# Reading a nanobody interface on a GIY-YIG nuclease family protein

The surface this nanobody covers is mostly the C-terminal end of its target, a bacterial GIY-YIG nuclease family protein: the end of a helix, the long loop after it, and neighbouring strands. The binder is a 124-residue VHH with three binding loops, CDR1 to CDR3. All structures and effects on binding here are computed, not measured.

Target sequence: MARAFYVYILASETRELYVGITNNLARRLVQHRDGTDPYRYVFRHATTRLVHVETAGEARDAIQREKQLKGWTRRRKLALIEETNPAWDDLTVAWRIL

Starting nanobody: QVQLVESGGGLVQAGGSLTLSCVASGRTSIIQEMGWFRQAPGKEREFVAAILLVADLTNYADSVKGRFTISRDDAKNTVYLQMNSLKPEETAVYYCAARAVVKTRGGYEYVDYWGQGTQVTVSS

A model of the two together, with the target as the first chain:
């Protein structure tokens, strides 16, 4: 399928950022929350939110994008997040009843 | 401006199935998430299912998990709700909804769009 690779950003409650890549976003998010991710970055007692997602059709494009994002300043990553997620919602939680 | 048009509602026997469709038109490129809500007579509107379009991340109300499936056809700007094993208490008007992000002077803001609704009636 055209959506085989994802570049994503997690944020802690204090907006500490983690940039990651996966070919199975749902499984990876479970690993981050359960602490079974071997590369887990420890946000001390923090709830992490999925705040940004991009899809790439090929692994090499996703890897290049991940490296690009990791090299960005914090300010630049914040601007990217706010273009599609201005409320910093957890994208794994569907927008619900108002 | 985004327009949402639902279809596929109707009368079905308990235990039966229906597929709802929601076609989006207009400025569809700004839509981030689409979903379905329903409102039965005398009750508040309730969440049914949603899909985050960029990653096809789906969410369901507990009452419909395992029986309902949300999906989309990006080429047609259409989101579907497959409803199986329908129960009489699922009789309601089903609304398609879309959440978009627009740029304003103060930054980016959410804008929500709603369809007119489609009636689903499940007879016992």
């Amino acid at each position: 399928m055209a959506r085989a690779f994802y570049v994503y950003i997690l944020a802690s409650e204090t907006r500490e950022l983690y940039v990651g890549i996966t070919n199975n976003l749902a499984r990876r998010l479970v690993q981050h929350r359960d602490g079974t991710d071997p590369y887990r970055y420890v946000f001390r007692h923090a709830t992490t939110r999925l705040v940004h997602v991009e899809t790439a059709g090929e692994a090499r494009d996703a890897i290049q994008r991940e490296k690009q994002l990791k090299g960005w300043t914090r300010r630049r990553k914040l601007a990217l997040i706010e273009e599609t997620n201005p409320a910093w919602d957890d994208l794994t939680v569907a927008w619900r009843i108002l | 401006q985004v327009q949402l048009v639902e279809s596929g509602g109707g009368l079905v026997q308990a235990g039966g199935s229906l597929t709802l469709s929601c076609v989006a038109s207009g400025r569809t490129s700004i839509i981030q998430e689409m979903g379905w809500f329903r409102q039965a007579p005398g009750k508040e509107r309730e969440f049914v299912a949603a899909i985050l379009l960029v990653a096809d991340l789906t969410n369901y109300a507990d009452s419909v998990k395992g029986r309902f499936t949300i999906s989309r056809d990006d080429a047609k700007n259409t989101v579907y709700l497959q409803m199986n094993s329908l129960k009489p208490e699922e009789t309601a008007v089903y609304y398609c909804a879309a959440r978009a992000v627009v740029k304003t002077r103060g930054g980016y803001e959410y804008v929500d769009y709603w369809g007119q609704g489609t009636q689903v009636t499940v007879s016992s």

Residues are numbered sequentially along each chain, not by an antibody scheme. Each step mutates the parent, meaning the best design so far, and is compared with it.

## Step 1: V54I + A55G

Does V54I + A55G damage predicted binding?

Result: It does, severely, and the parent stays. In its CDR2, Val54 rests against target Val53 and makes a backbone hydrogen bond to Thr55, while Ala55 touches target Tyr6 and Val53. The variant has no reliable pose. Isoleucine adds bulk and glycine loosens the backbone, so either might disturb this fit.

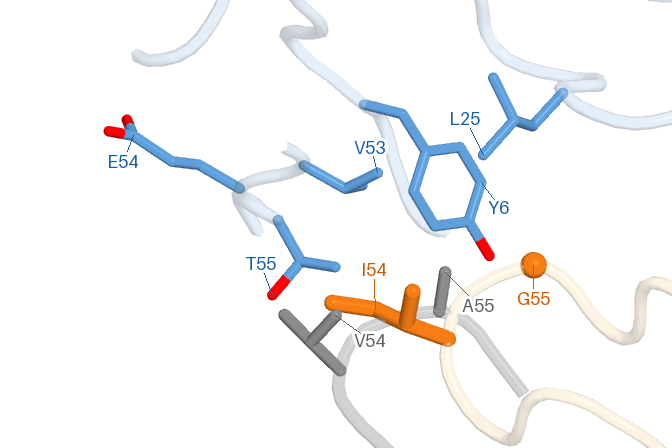
V54I + A55G near target Tyr6, Val53 and Thr55, with old side chains gray, new ones orange and target residues blue. Only one of the repeated predictions is pictured each time, with dashes for its possible hydrogen bonds; some don't hold up in repeat predictions, and the text doesn't count them.

## Step 2: R99I + V101L

What is your call on R99I + V101L: keep, cut or indifferent?

Result: Cut; predicted binding is far worse. In the parent's CDR3, Arg99 lies against target Trp95, and Val101 against Thr84 and Pro86. The variant cannot be placed with confidence. Losing arginine's long, charged side chain or crowding position 101 could be responsible.

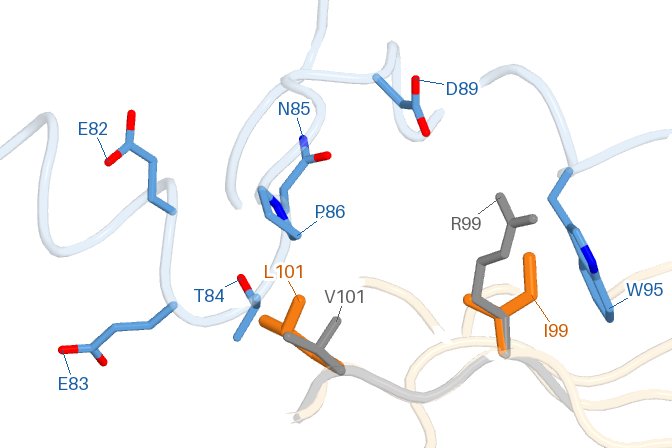
R99I + V101L laid onto the parent's pose, near target Thr84, Pro86 and Trp95.

## Step 3: Q32Y

What would you predict for target engagement after Q32Y?

Result: Probably much weaker engagement, so the mutation is dropped. Gln32 in CDR1 touches target Thr84, and with tyrosine there no dependable pose emerges. A rigid ring may not fit where flexible glutamine does.

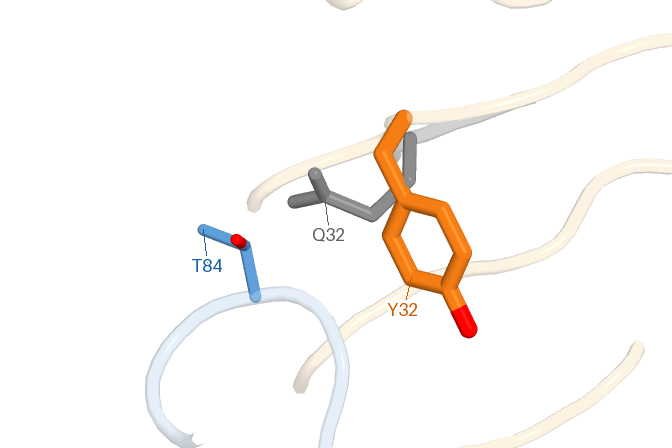
Q32Y laid onto the parent's pose, beside target Thr84.

## Step 4: E33R + Y108H

What does E33R + Y108H do to predicted affinity?

Result: It raises it, and this becomes the parent. Arg33 in CDR1 contacts target Trp95, as glutamate did. His108 in CDR3 keeps tyrosine's contacts with target Glu83 and Pro86 but loses Glu82.

Elsewhere, binder Leu57 reaches target Ala26, binder Asn59 moves from Ala94 to Val93, and binder Arg99 gains a hydrogen bond to the Arg96 backbone. Swapping a negative charge for a positive one plausibly suits a loop carrying Asp89 and Asp90, but neither mutation can be credited alone.

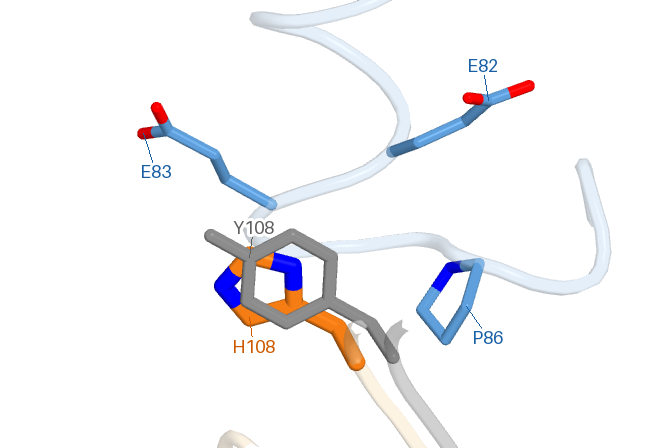
Y108H beside target Glu82, Glu83 and Pro86.

## Step 5: I30T + V101A

Could you say whether I30T + V101A is a favourable change?

Result: Yes, it is predicted to help binding, and both mutations carry forward. Position 30 in CDR1 has no steady target contact before or after. Ala101 in CDR3 keeps target Thr84 but gives up Pro86, and binder Tyr110 loses its hydrogen bond to target Asp89. These losses do not explain the improvement.

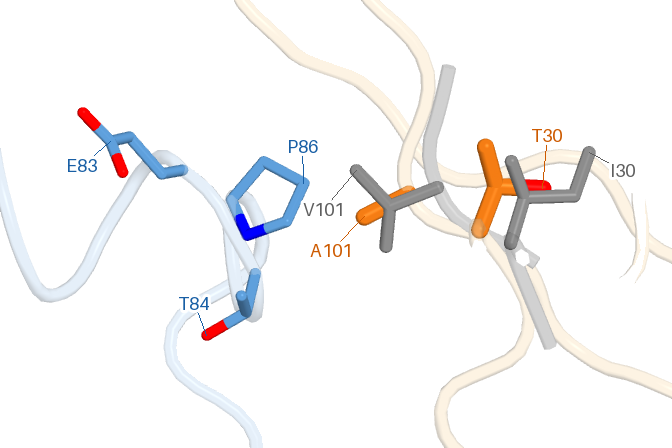
I30T + V101A, with target Glu83, Thr84 and Pro86.

## Step 6: N59S + Y110W

Is N59S + Y110W predicted to gain affinity?

Result: No, predicted affinity falls sharply, and the pair is discarded. In the parent, Asn59 in CDR2 touches target Val93, while Tyr110 in CDR3 hydrogen-bonds to Asn85 and lies along Asn85, Pro86 and Ala87. The variant finds no convincing pose. Tryptophan may be too large for this turn, or serine too short at 59.

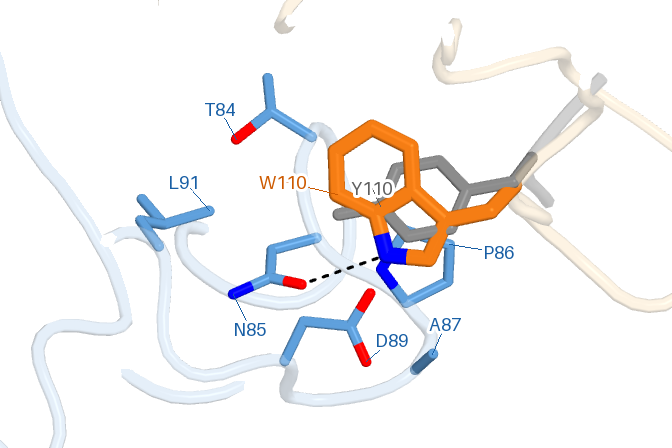
Y110W beside target Asn85, Pro86, Ala87 and Asp89.

## Step 7: H108K

Does H108K harm predicted binding?

Result: It does, badly, so histidine stays. Lysine at this CDR3 position touches the same target residues, Glu83 and Pro86, so the contacts leave the drop unexplained. Perhaps a ring sits against proline better than a flexible chain does. A positive charge near glutamates is apparently not enough.

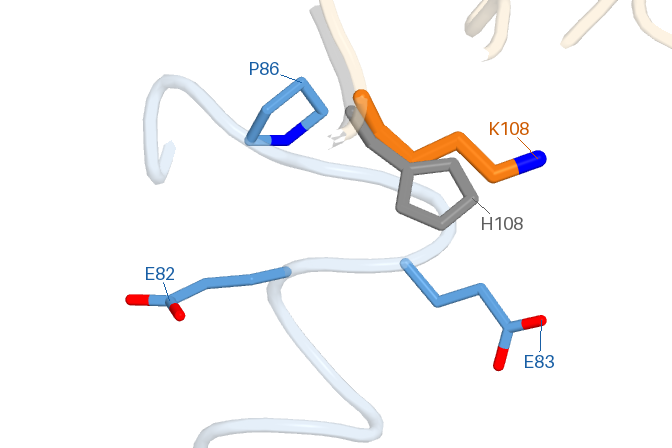
H108K beside target Glu82, Glu83 and Pro86.

## Step 8: Y110S

Would you keep Y110S, cut it, or call it indifferent?

Result: Keep; predicted binding improves, giving a new parent. In CDR3, serine trades tyrosine's packing and its hydrogen bond to target Asn85 for a hydrogen bond to the Ala87 backbone.

Binder Arg33 now forms a salt bridge with target Asp89, Ala101 regains Pro86, and Gln32 shifts its packing from Thr84 to Leu91. Removing the ring probably lets the target loop settle against these neighbours.

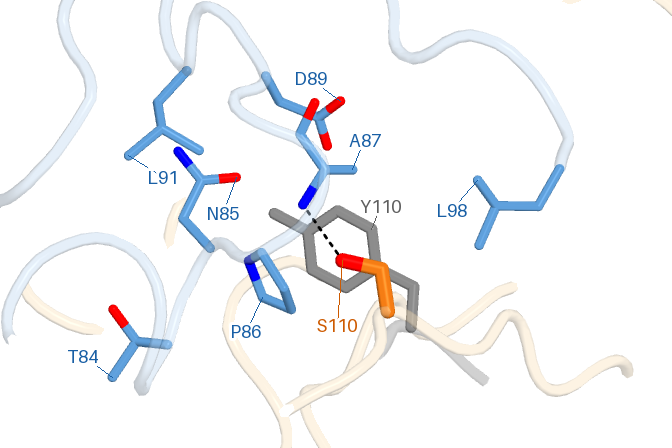
Y110S beside target Asn85, Pro86, Ala87 and Asp89.

## Step 9: Q32T + N59D

What follows for target engagement from Q32T + N59D?

Result: Engagement is predicted to be far weaker, and the parent stands. Gln32 in CDR1 hydrogen-bonds to the target's Thr84 backbone and touches Leu91, whereas the shorter threonine only grazes Thr84 and Asp89. Asp59 in CDR2 keeps target Val93 but loses Thr92.

Binder Leu52 also loses target Val53, and Arg99 loses its Arg96 hydrogen bond and Leu98 contact. Shorter reach at 32 or negative charge at 59 could be the cause.

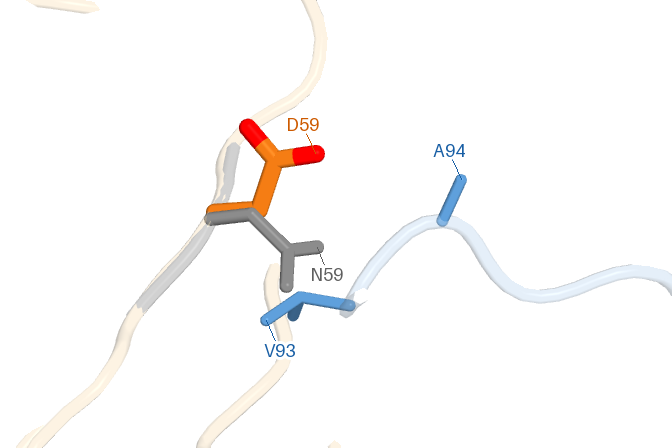
N59D near target Val93 and Ala94, with the parent laid onto the new pose.

## Step 10: G35P + N59M

How does G35P + N59M affect predicted affinity?

Result: It lowers it greatly, so neither mutation is kept. Pro35 in CDR1 presses against target Trp95, which glycine hardly reached, and Met59 in CDR2 retains Thr92 and Val93. However, binder Leu57 loses target Leu29, Arg99 loses Leu98, and Asp112 loses its hydrogen bond to the Leu98 backbone. Proline may distort the binder's backbone, although methionine could contribute too.

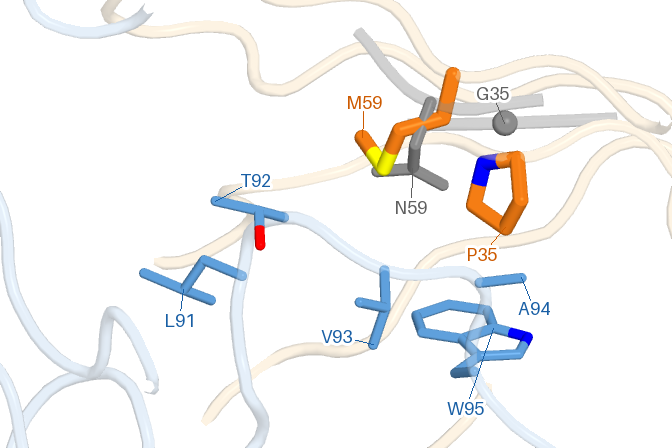
G35P + N59M near target Thr92, Val93 and Trp95.

## Step 11: A97V

Would you call A97V favourable for binding?

Result: No, it is predicted to be highly unfavourable, and alanine stays. Valine at the base of CDR3 still touches target Trp95, but the pose shifts. Binder Gln32, Phe47 and Leu52 lose target Leu91, Ala94 and Val53, respectively. Two extra methyl groups probably take up room the tryptophan needs.

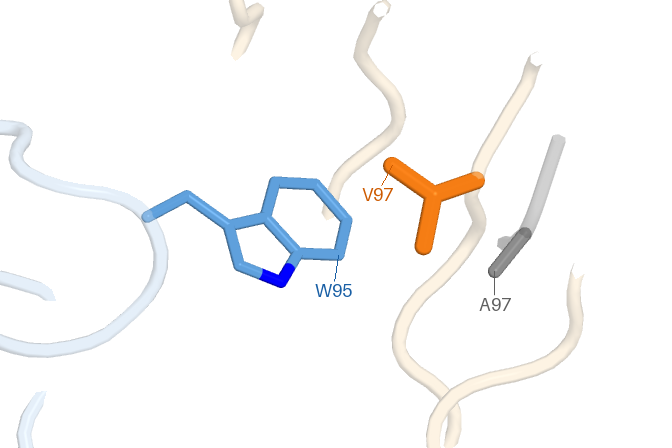
A97V beside target Trp95.

## Step 12: R33E + H108Y

Is R33E + H108Y expected to increase affinity?

Result: No, predicted affinity drops steeply, and the parent is retained. Its Arg33 pairs with target Asp89, lies against Leu91 and Trp95, and hydrogen-bonds to the Val93 backbone. Its His108 touches target Glu82, Glu83 and Pro86.

Restoring the starting residues leaves no trustworthy pose. Glutamate would be expected to repel Asp89, but this reversal of step 4 again changes both positions together.

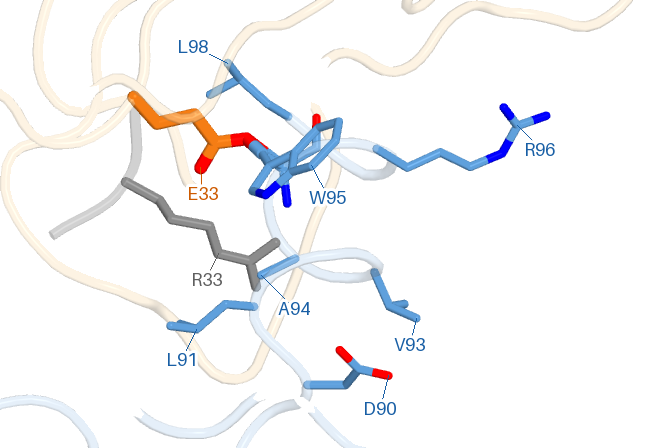
R33E near target Asp90, Leu91, Val93 and Trp95.

## Step 13: D112V

Does predicted binding suffer with D112V?

Result: It does, heavily, and the mutation is rejected. Asp112 in CDR3 touches the target's last residue, Leu98, and hydrogen-bonds to its backbone. With valine, the pose becomes uncertain. A hydrophobic side chain might seem a match for leucine, but the polar interaction appears to matter more.

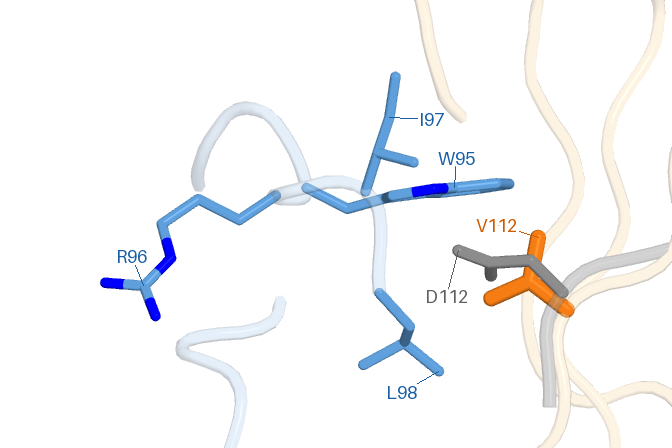
D112V laid onto the parent's pose, near target Ile97 and Leu98.

## Step 14: A55W

What is the verdict on A55W: keep, cut or indifferent?

Result: Cut; predicted binding worsens greatly. Ala55 in CDR2 touches target Tyr6. Tryptophan instead hydrogen-bonds to the Val53 backbone and reaches Val53, Thr84 and Leu91.

Binder Arg33 gains a hydrogen bond to the target's Asp90 backbone, but both it and Gln32 lose Leu91, and Leu52 loses Val53. The large ring seems to win its contacts by displacing its neighbours.

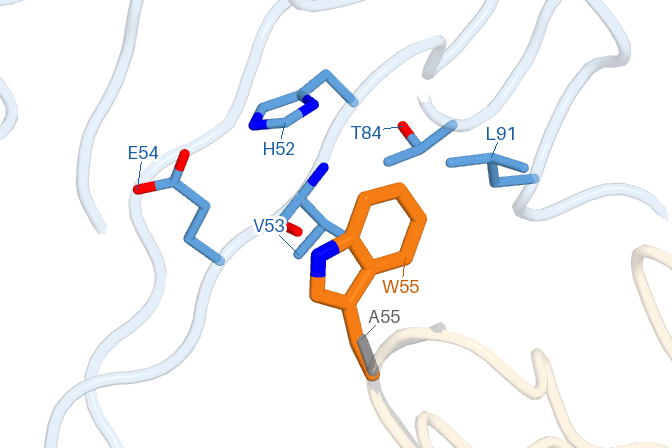
A55W near target Val53, Thr84 and Leu91, with the parent laid onto the new pose.

## Step 15: Q32N + H108S

How would you expect Q32N + H108S to change target engagement?

Result: Probably weaker engagement, so the parent remains. Asn32 in CDR1 keeps the hydrogen bond to the target's Thr84 backbone but loses Leu91. Ser108 in CDR3 keeps Glu83 and Pro86 and adds a hydrogen bond to the Glu83 backbone, but loses Glu82. Binder Arg99 gains contact with target Asp89. The packing lost by shortening both side chains may outweigh these gains.

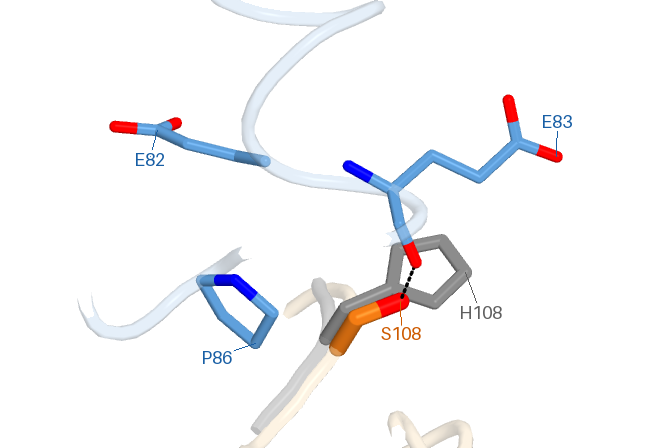
H108S beside target Glu82, Glu83 and Pro86.

## Step 16: R33S + A55Q

What happens to predicted affinity with R33S + A55Q?

Result: It falls a long way, and the pair is dropped. Ser33 in CDR1 loses arginine's salt bridge, hydrogen bond and packing, and merely brushes target Ala94. Gln55 in CDR2 leaves Tyr6 and only skims Val53, Thr84 and Leu91. The binder adopts a different pose, perhaps from losing arginine, crowding position 55, or both.

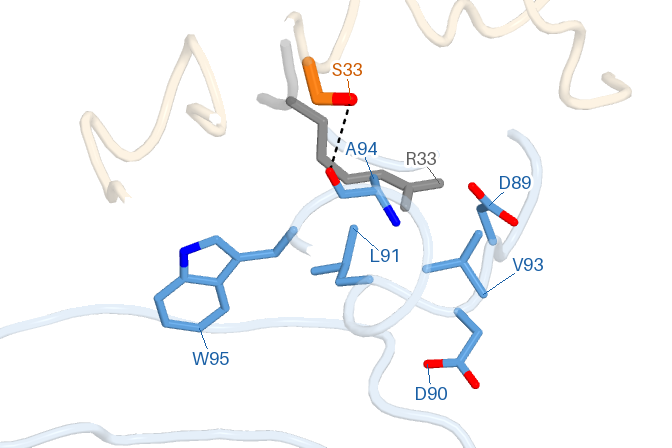
R33S near target Asp89, Leu91, Ala94 and Trp95.

## Step 17: N59Y

Is N59Y a favourable change for binding the target?

Result: No, it is predicted to be unfavourable, and asparagine stays. Tyrosine in CDR2 keeps target Thr92 and Val93 and adds Ala94. The contacts do not account for the decline, though a compact polar side chain may suit this spot better.

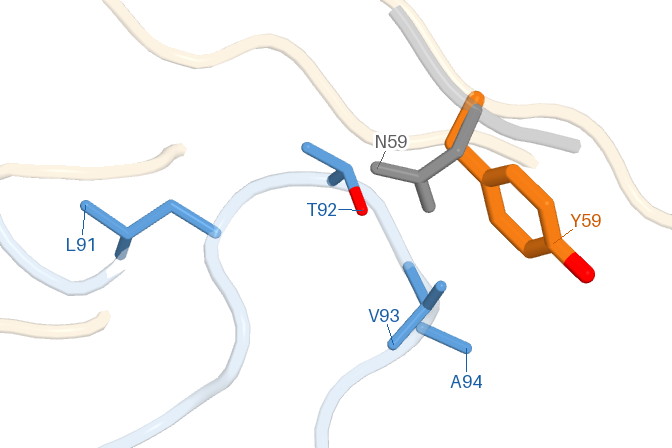
N59Y beside target Thr92, Val93 and Ala94.

## What this target wants from a binder

The best design comes from step 8 and carries I30T + E33R + V101A + Y108H + Y110S. It is predicted to bind far better than the start, with a confidently modelled interface.

Final nanobody: QVQLVESGGGLVQAGGSLTLSCVASGRTSTIQRMGWFRQAPGKEREFVAAILLVADLTNYADSVKGRFTISRDDAKNTVYLQMNSLKPEETAVYYCAARAAVKTRGGHESVDYWGQGTQVTVSS

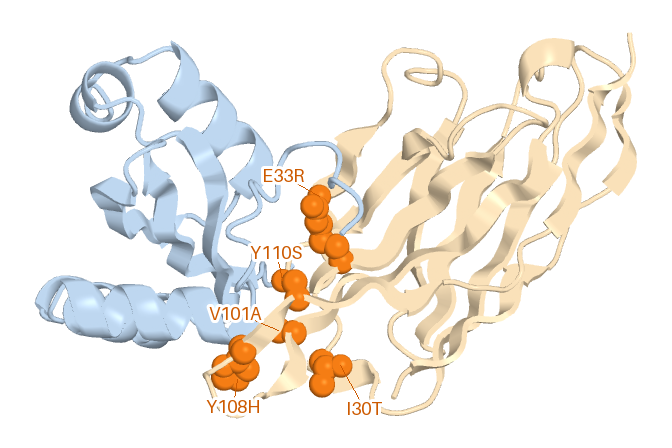
The whole final complex, with the target pale blue, the binder pale orange and the side chains that differ from the start as orange spheres.

The predictions favour a binder that wraps the target's C-terminal loop. Target Trp95 is enclosed by binder Arg33, Phe37, Ala50, Ala97 and Arg99, while framework residues Phe37, Arg45 and Trp114 cover Ile97. Long, positive side chains suit positions 33 and 99, where both arginines pair with target Asp89 and hydrogen-bond to the loop's backbone.

Around this core, the predictions favour polar groups that reach the target backbone: Gln32 to Thr84, Ser110 to Ala87 and Asp112 to Leu98. Binder His108 and Ala101 cover target Pro86, and Asn59 fits beside Thr92 and Val93. The hydrophobic CDR2 residues Leu52, Val54, Ala55 and Leu57 cover the neighbouring strands and helix.

They disfavour added bulk at 55 and 97, aromatic rings at 32, 59 and 110, lysine at 108 and valine at 112. Glutamate or serine at 33 and proline at 35 are also suspect, though tested only in pairs. Above all, the predictions favour side chains that leave room for their neighbours' contacts over those that merely add their own.